The target is a CCHC-type domain-containing protein from Trichoderma.

Target sequence: MTTVLEMVDAIDTWFQSYKTTAFLVLSREYESLTLEGCTDVADYVEKLLTVRRKIEQLDESCKIGEAHFINKFLTGLGGNYEDFLVIFNMNHSLIPEYKDGKIIKRGVTLFEAVEAARLHESIHKSRQAKLGVISMRSRETCSNCHKPGHQQQGCWFLHPELRTEASKRRRRRMQTRMQTRAF

Starting minibinder: MKMSKKERKDLKAAFAIFAALFEDLPPDEAFEYFFELLKIMDPDEAMEFFRLLKKYLRALDNGDDDDDEEEKEELKGKLKKFWKKFQKRLKKRQ

The two are predicted to dock like this:
């Protein structure tokens, strides 16, 4: 006859082993997440936050420091963000800066890092749309609309949300100037 | 995952009690079915499920206190919600 105490003990024993396995699997997922594997920066950070939460729920010792998390986010943006990272690191610090034992510059927040990356993404997507149109005209046609310059995933007839030029226009001028002013 | 014969027996007993809440889950098959559920749970779902299951088992052991009966019914409801959610996910995978 199995008692309630024995059942609870068996659950607890098994669950410790589960938590150890889950930590290893989730840690590999966390380390492997990059922007390249995601739709956009918002999707990337949402997936990172989700995996972070799952890791941190396993045990108190699994807490990920905020500076380490922001560093992981920035590192996973990839090679298209190298110029962005140079500028970002000139203007921000992942950890607080001190003079005479007092904070003179606070550490950057995740919100600030994400918003800066999303702004850079907006400019990059505008450049990709221009280059993609030229390239697709010369090489391939869309299987849906039969026009060159995009594949089916970029087809405006299938994806009307790609027609919104106003958001691109508001950002173009500002980003060009930031590239020359970020120090 | 390596389990002793005793650990396996005790887990089977726990899952049989959970299975008794449902007409459509045979107690003798419940343990193997829960391995399939664990493949589709994420860690926060698994932690919450086992927290609720342990609370329910302890409530059963504490006997006939009126406060325990209200707690038992609340816990049954929460466990049934988990079962329905996971049952839908398992059917999609078939």
């Amino acid at each position: 006859m199995t008692t309630v105490l024995e059942m609870v003990d068996a659950i607890d024993t098994w669950f410790q082993s589960y938590k150890t396995t889950a930590f290893l699997v989730l840690s590999r997922e966390y380390e492997s997440l990059t922007l390249e594997g995601c739709t956009d920066v918002a999707d990337y950070v949402e997936k990172l936050l989700t995996v972070r939460r799952k890791i941190e729920q396993l045990d108190e010792s699994c807490k990920i420091g905020e500076a380490h998390f922001i560093n992981k986010f920035l590192t996973g943006l990839g090679g298209n963000y190298e110029d962005f990272l140079v500028i970002f690191n000139m203007n921000h610090s992942l950890i607080p800066e001190y003079k005479d034992g007092k904070i003179i510059k606070r550490g950057v927040t995740l919100f600030e890092a994400v918003e800066a990356a999303r702004l850079h993404e907006s400019i990059h997507k505008s450049r990709q749309a221009k280059l993609g149109v030229i390239s697709m005209r010369s090489r391939e046609t869309c299987s849906n609309c039969h026009k060159p310059g995009h594949q089916q995933q970029g087809c405006w007839f299938l994806h009307p949300e790609l027609r919104t030029e106003a958001s691109k226009r508001r950002r173009r001028r500002m980003q060009t100037r930031m590239q020359t002013r970020a120090f | 995952m390596k389990m002793s014969k005793k650990e396996r027996k005790d887990l089977k007993a726990a899952f049989a009690i959970f299975a008794a809440l449902f007409e459509d889950l045979p107690p003798d098959e419940a343990f193997e079915y829960f391995f399939e559920l664990l493949k589709i749970m994420d860690p926060d779902e698994a932690m919450e499920f086992f927290r609720l299951l342990k609370k329910y088992l302890r409530a059963l052991d504490n006997g006939d206190d009126d406060d325990d009966e209200e707690e038992k019914e609340e816990l049954k409801g929460k466990l049934k919600k988990f079962w329905k959610k996971f049952q839908k996910r398992l059917k999609k995978r078939q």

All structures and outcomes here are computed, not measured in an experiment.

## Round 1

The starting design, our initial template, takes four mutations: K to N at position 9, D to M at 42, D to H at 44 and D to R at 61. On the target, K9 grazes T2, loop residue D42 forms a salt bridge with K54, and helix 3's D44 and D61 touch Q57 and V4.

Predicted result against the template: far worse. No reliable pose emerges. Removing three acidic side chains may upset the charge balance.

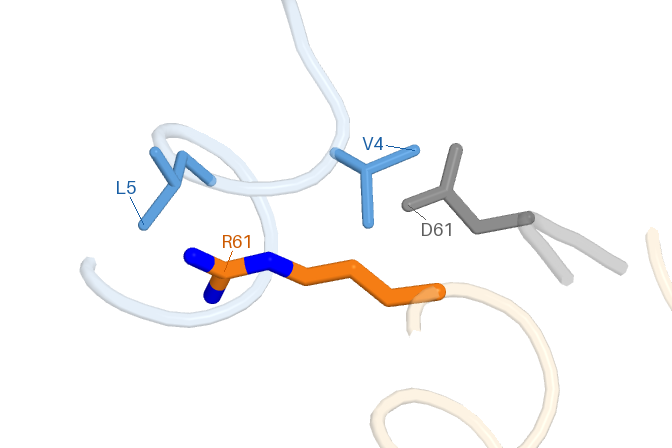
D to R at position 61 near the target's V4 and L5, with the old side chain gray, the new one orange and target residues blue. The close-ups each come from a single predicted structure, whose polar contacts are dashed; a bond that most other predictions lack is treated as absent in the text.

## Round 2

Helix 1 gets K to L at position 9, L to F at 11 and A to N at 13; helix 3 gets M to Y at 47. On the target, K9 brushes T2, L11 meets A10, I11 and W14, A13 meets T2 and M7, and M47 meets F15 and Q57.

Computed affinity sinks far below the template's. The binding mode is uncertain, but two new rings could crowd this largely nonpolar surface.

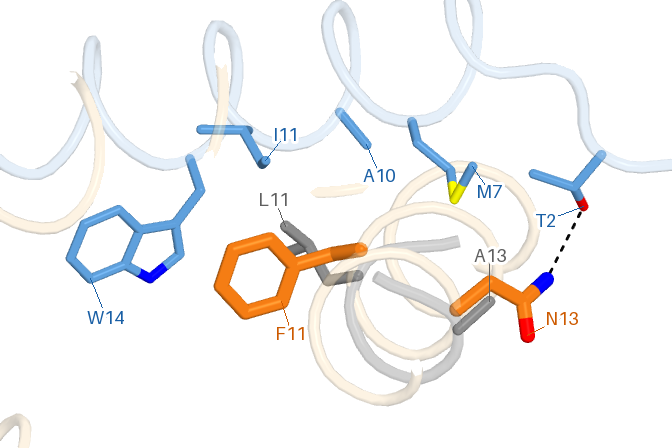
L to F at position 11 and A to N at 13, near the target's M7, I11 and W14.

## Round 3

Helix 3 takes A to W at position 46 and K to F at 54. A46 touches the target's Y18, while K54 lies against its V8 and I11 and pairs with its D12.

Relative to the template, this is predicted to bind far worse, with no dependable pose. Tryptophan may be too large, and phenylalanine cannot form the salt bridge.

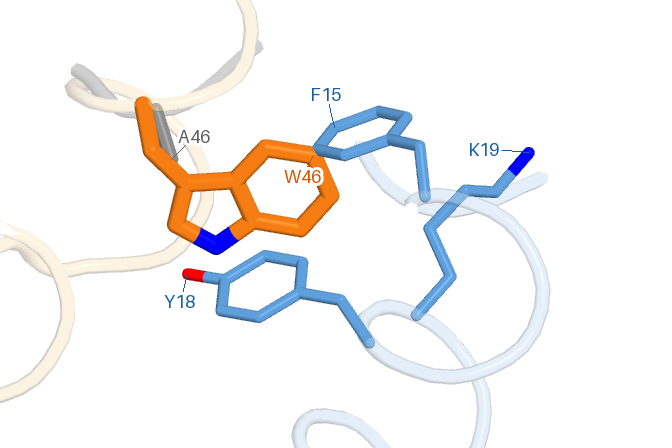
A to W at position 46, overlaid on the template's pose near the target's F15, Y18 and K19.

## Round 4

Next come D to F at position 44 and L to P at 57, replacing side chains that touch the target's Q57 and M7, respectively.

The prediction is far worse, and the binder cannot be placed with confidence. Proline lacks a backbone NH and may disrupt helix 3, though the phenylalanine could also contribute.

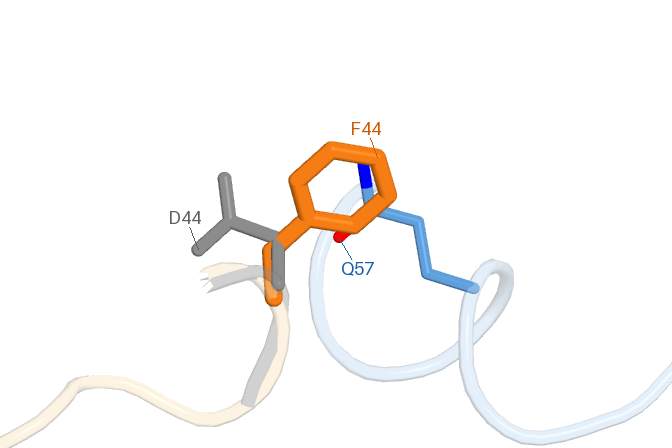
D to F at position 44, overlaid on the template's pose beside the target's Q57.

## Round 5

The mutations are P to L at position 43 and L to Y at 57. P43, early in helix 3, rests on the target's L26, and L57 on its M7.

Predicted affinity falls far below the template's. With no trustworthy pose, one can only suspect an altered helix start or a poorly fitting ring.

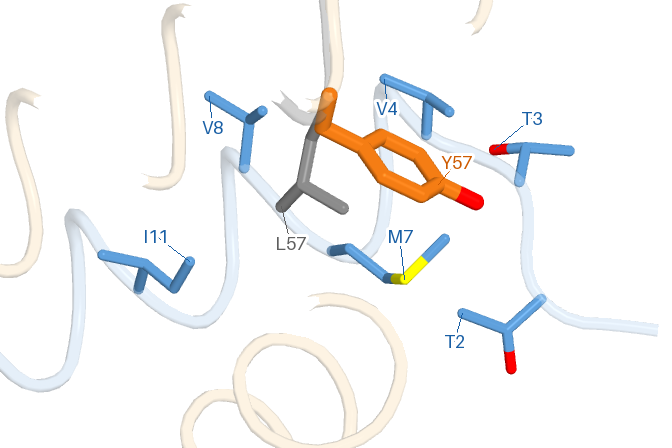
L to Y at position 57, overlaid on the template's pose near the target's V4, M7 and V8.

## Round 6

This round combines E to A at position 7, D to N at 10, M to A at 47 and L to M at 57. On the target, E7 skims A10 and T13, D10 hydrogen-bonds to T2 near the like-charged E6, M47 contacts F15 and Q57, and L57 contacts M7.

The variant is expected to bind far worse than the template. No clear pose forms; alanine at 47 may give up useful packing.

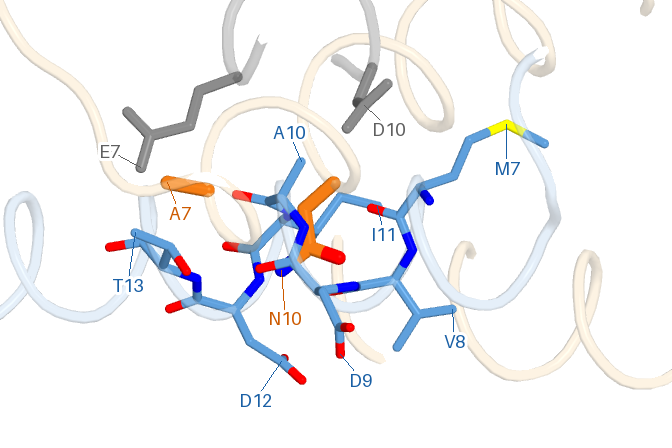
D to N at position 10 and E to A at 7, overlaid on the template's pose near the target's M7, A10 and T13.

## Round 7

Here we have A to V at position 14, M to R at 41 and K to V at 54. On the target, A14 touches M7, loop residue M41 grazes Y18, and K54 contacts V8, I11 and D12.

Modelled outcome: far worse, without a convincing pose. Losing the positive partner for the target's D12 is again a plausible cause.

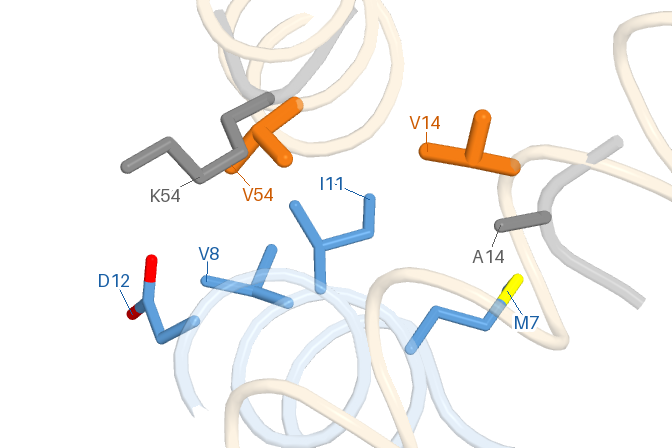
K to V at position 54 and A to V at 14, overlaid on the template's pose near the target's M7, V8, I11 and D12.

## Round 8

The only mutation is D to A at position 44, where aspartate sits against the target's Q57.

Predicted affinity rises above the template's, so this becomes the new template. A44 keeps the contact and adds a backbone hydrogen bond to that glutamine, while the binder's D42 gains a salt bridge with the target's R53. A small side chain seemingly lets the backbone settle more favorably.

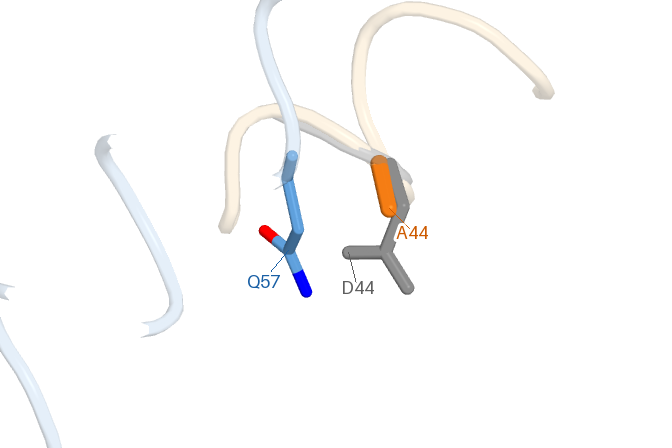
D to A at position 44 beside the target's Q57, with the old binder overlaid on the new pose.

## Round 9

The set is K to R at position 6, E to Q at 7, M to L at 41 and L to R at 53. On the target, K6 pairs with E6, E7 brushes A10 and T13, M41 brushes Y18, and L53 packs against I11.

Relative to the template, this is expected to bind far worse. The pose is unresolved, but putting a charge against the target's nonpolar I11 looks costly.

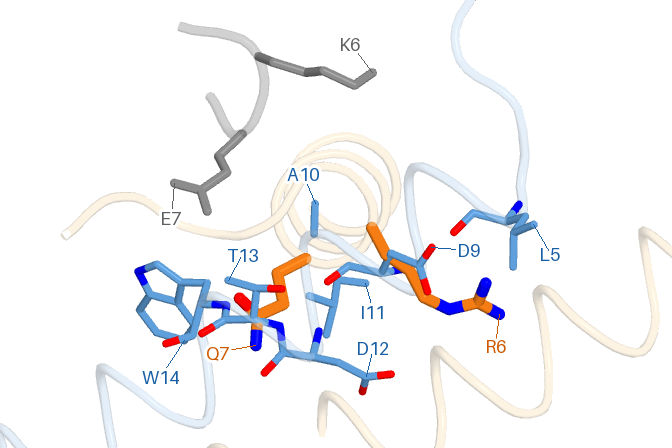
E to Q at position 7 and K to R at 6, overlaid on the template's pose near the target's D9, A10 and T13.

## Round 10

Now it's K to M at position 9 and K to Y at 54. The first lysine barely reaches the target's T2; the second contacts its V8, I11 and D12.

Predicted result: far worse, with no reliable placement. Like phenylalanine and valine, tyrosine at 54 offers the target's D12 no countercharge, although none is tested alone.

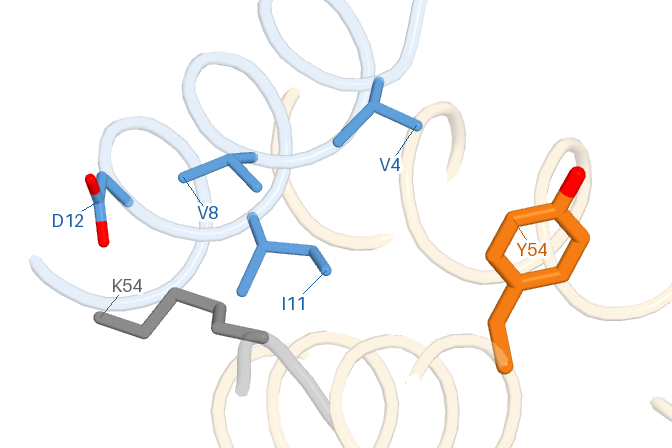
K to Y at position 54, overlaid on the template's pose near the target's V8, I11 and D12.

## Round 11

This variant has I to M at position 17, A to L at 44 and Q to N at 87. Helix 1's I17 touches the target's M7, A44 hydrogen-bonds to its Q57, and helix 4's Q87 has no lasting contact.

Modelled affinity drops far below the template's. M17 and L44 keep their packing partners, but the backbone hydrogen bond and the salt bridge to the target's R53 disappear. That suggests 44 should stay small.

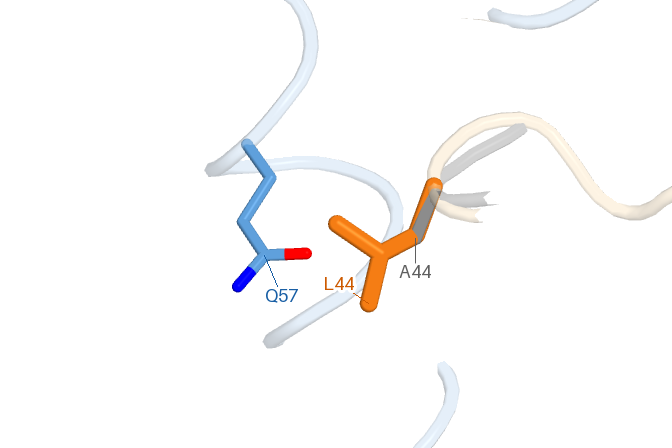
A to L at position 44 beside the target's Q57, with the old binder overlaid on the new pose.

## Round 12

The pair is K to H at position 2 and A to V at 46. K2, in the opening loop, has no stable contact, and A46 touches the target's Y18.

This variant is predicted to bind better than the template and replaces it. V46 spans the target's W14, F15 and Y18, while H2 only grazes its S17. The binder's F50 loses the target's F15, but modest extra bulk at 46 plausibly fills this aromatic patch.

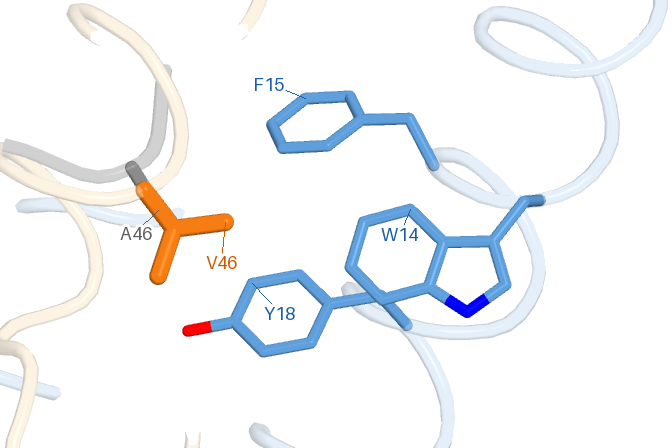
A to V at position 46 among the target's W14, F15 and Y18.

## Round 13

The mutations are D to Y at position 10, M to L at 47, F to Y at 50 and R to L at 58. On the target, D10 contacts T2 and E6, M47 contacts F15 and L58, F50 contacts I11 and W14, and R58 contacts V8.

Predicted result: better, and all four carry forward. Y10 packs against the target's T3, E6 and M7, trading like-charge repulsion for a hydrogen bond to E6. Y50 adds the target's F15 and a hydrogen bond to its D12. L47 and L58 retain the target's F15 and V8, respectively. The tyrosines may suit these acid-edged nonpolar patches, but neither is isolated.

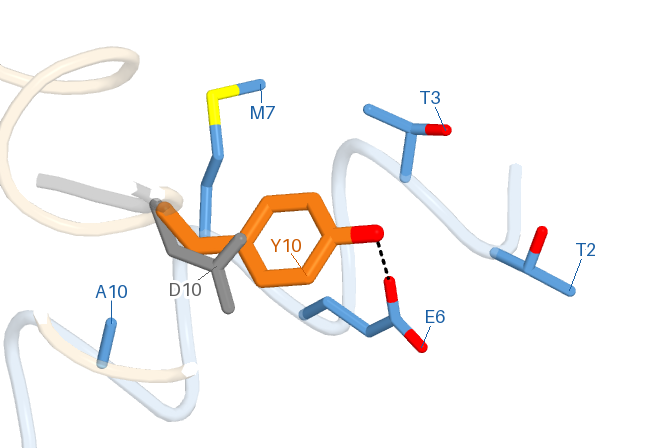
D to Y at position 10 near the target's T2, T3, E6 and M7.

## Round 14

Next are I to V at position 17 and P to A at 43. I17 touches the target's M7, and P43 now rests on its K54, Q57 and L58.

Computed affinity sinks far below the template's. V17 keeps its contact, but A43 reaches only the target's L58. Proline may provide both packing and a firm start to helix 3.

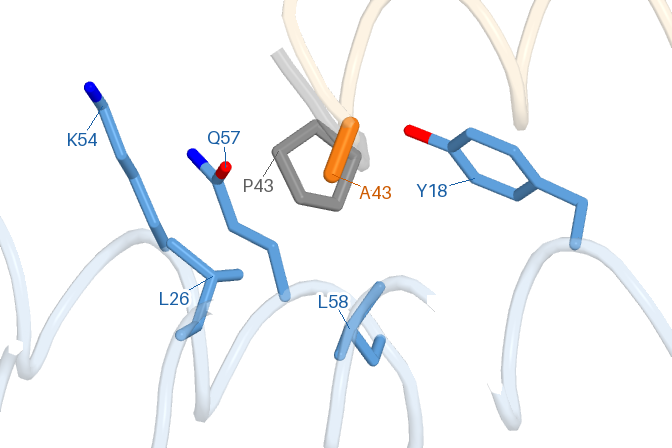
P to A at position 43 near the target's K54, Q57 and L58.

## Round 15

This round brings M to L at position 3, A to I at 13, F to Y at 15 and L to Y at 58. On the target, loop residue M3 covers A10, T13 and W14, A13 touches M7, helix 1's F15 touches W14, and L58 touches V8.

Relative to the template, this is predicted to bind far worse. I13 and Y58 keep their partners, but L3 and Y15 disengage, and Y10 loses the target's E6 and M7. Helix 1 may have shifted.

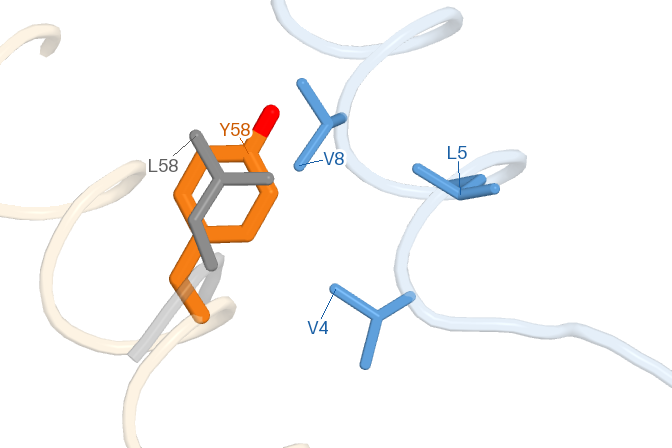
L to Y at position 58 near the target's V4, L5 and V8.

## Round 16

We have D to E at position 42, K to R at 54 and F to L at 82. D42 pairs with the target's R53, K54 contacts its V8, I11 and D12, and helix 4's F82 has no steady partner.

The prediction is better, giving a new template. Both salt bridges survive, E42 adds a hydrogen bond to the target's Q57, and R54 also packs against its D12. Packing around the target's W14 and F15 is redistributed, with helix 2's F31 and F34 gaining contacts. Keeping the charges while extending their reach may be what helps.

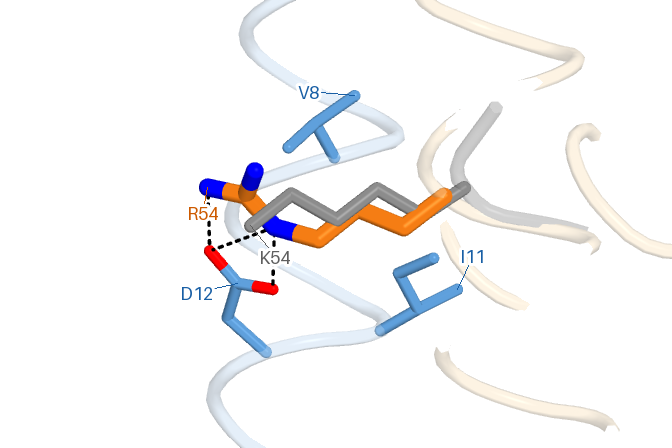
K to R at position 54 beside the target's V8, I11 and D12.

## Round 17

The mutations are L to A at position 11, Y to F at 50 and L to I at 57. On the target, L11 covers A10, I11 and W14, Y50 packs against I11 and F15 and hydrogen-bonds to D12, and L57 touches V8.

Predicted affinity falls below the template's. On the target, A11 merely brushes A10, F50 meets W14 and F15 but loses I11 and D12, and I57 adds M7. Thinner central packing and the missing hydroxyl likely outweigh the gains.

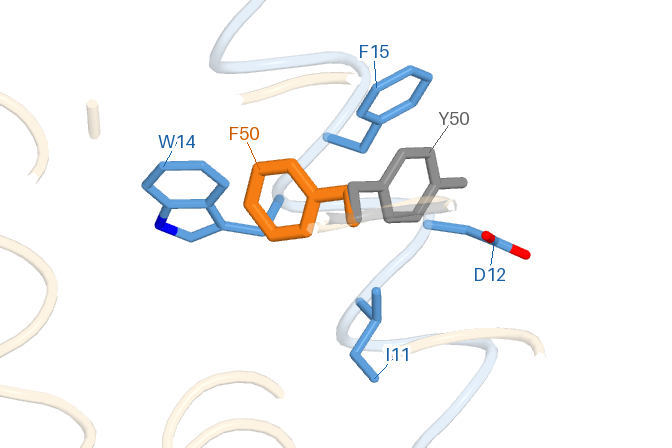
Y to F at position 50 near the target's I11, D12, W14 and F15.

## What the predictions favor

The best design comes from round 16, includes the mutations from rounds 8, 12 and 13, and is predicted to bind far better than the start.

Final sequence: MHMSKKERKYLKAAFAIFAALFEDLPPDEAFEYFFELLKIMEPAEVLEFYRLLRKYLLALDNGDDDDDEEEKEELKGKLKKLWKKFQKRLKKRQ

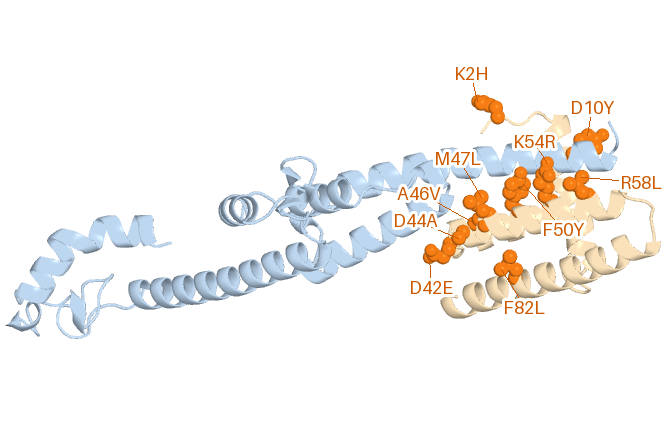
The final complex, with the target pale blue, the binder pale orange and side chains that differ from the start as orange spheres.

The predictions favor nonpolar cover for the target's M7, V8, I11, W14, F15 and Y18. Binder helices 1 and 3 supply most of it through L11, I17, V46, L47, L53, L57 and L58, helped by M3 and helix 2's phenylalanines.

Around that core, they favor tyrosines at binder positions 10 and 50 to hydrogen-bond with the target's E6 and D12, a positive side chain at 54 for its D12, and an acid at 42 for its R53. Proline at 43 and alanine at 44 suit the area around its Q57.

Avoid bulk at binder position 44, a large ring at 46, a charge at 53, a neutral residue at 54, proline at 57 and trimming L11. Only alanine at 44 is tested alone, so the other preferences are inferred from combined mutations.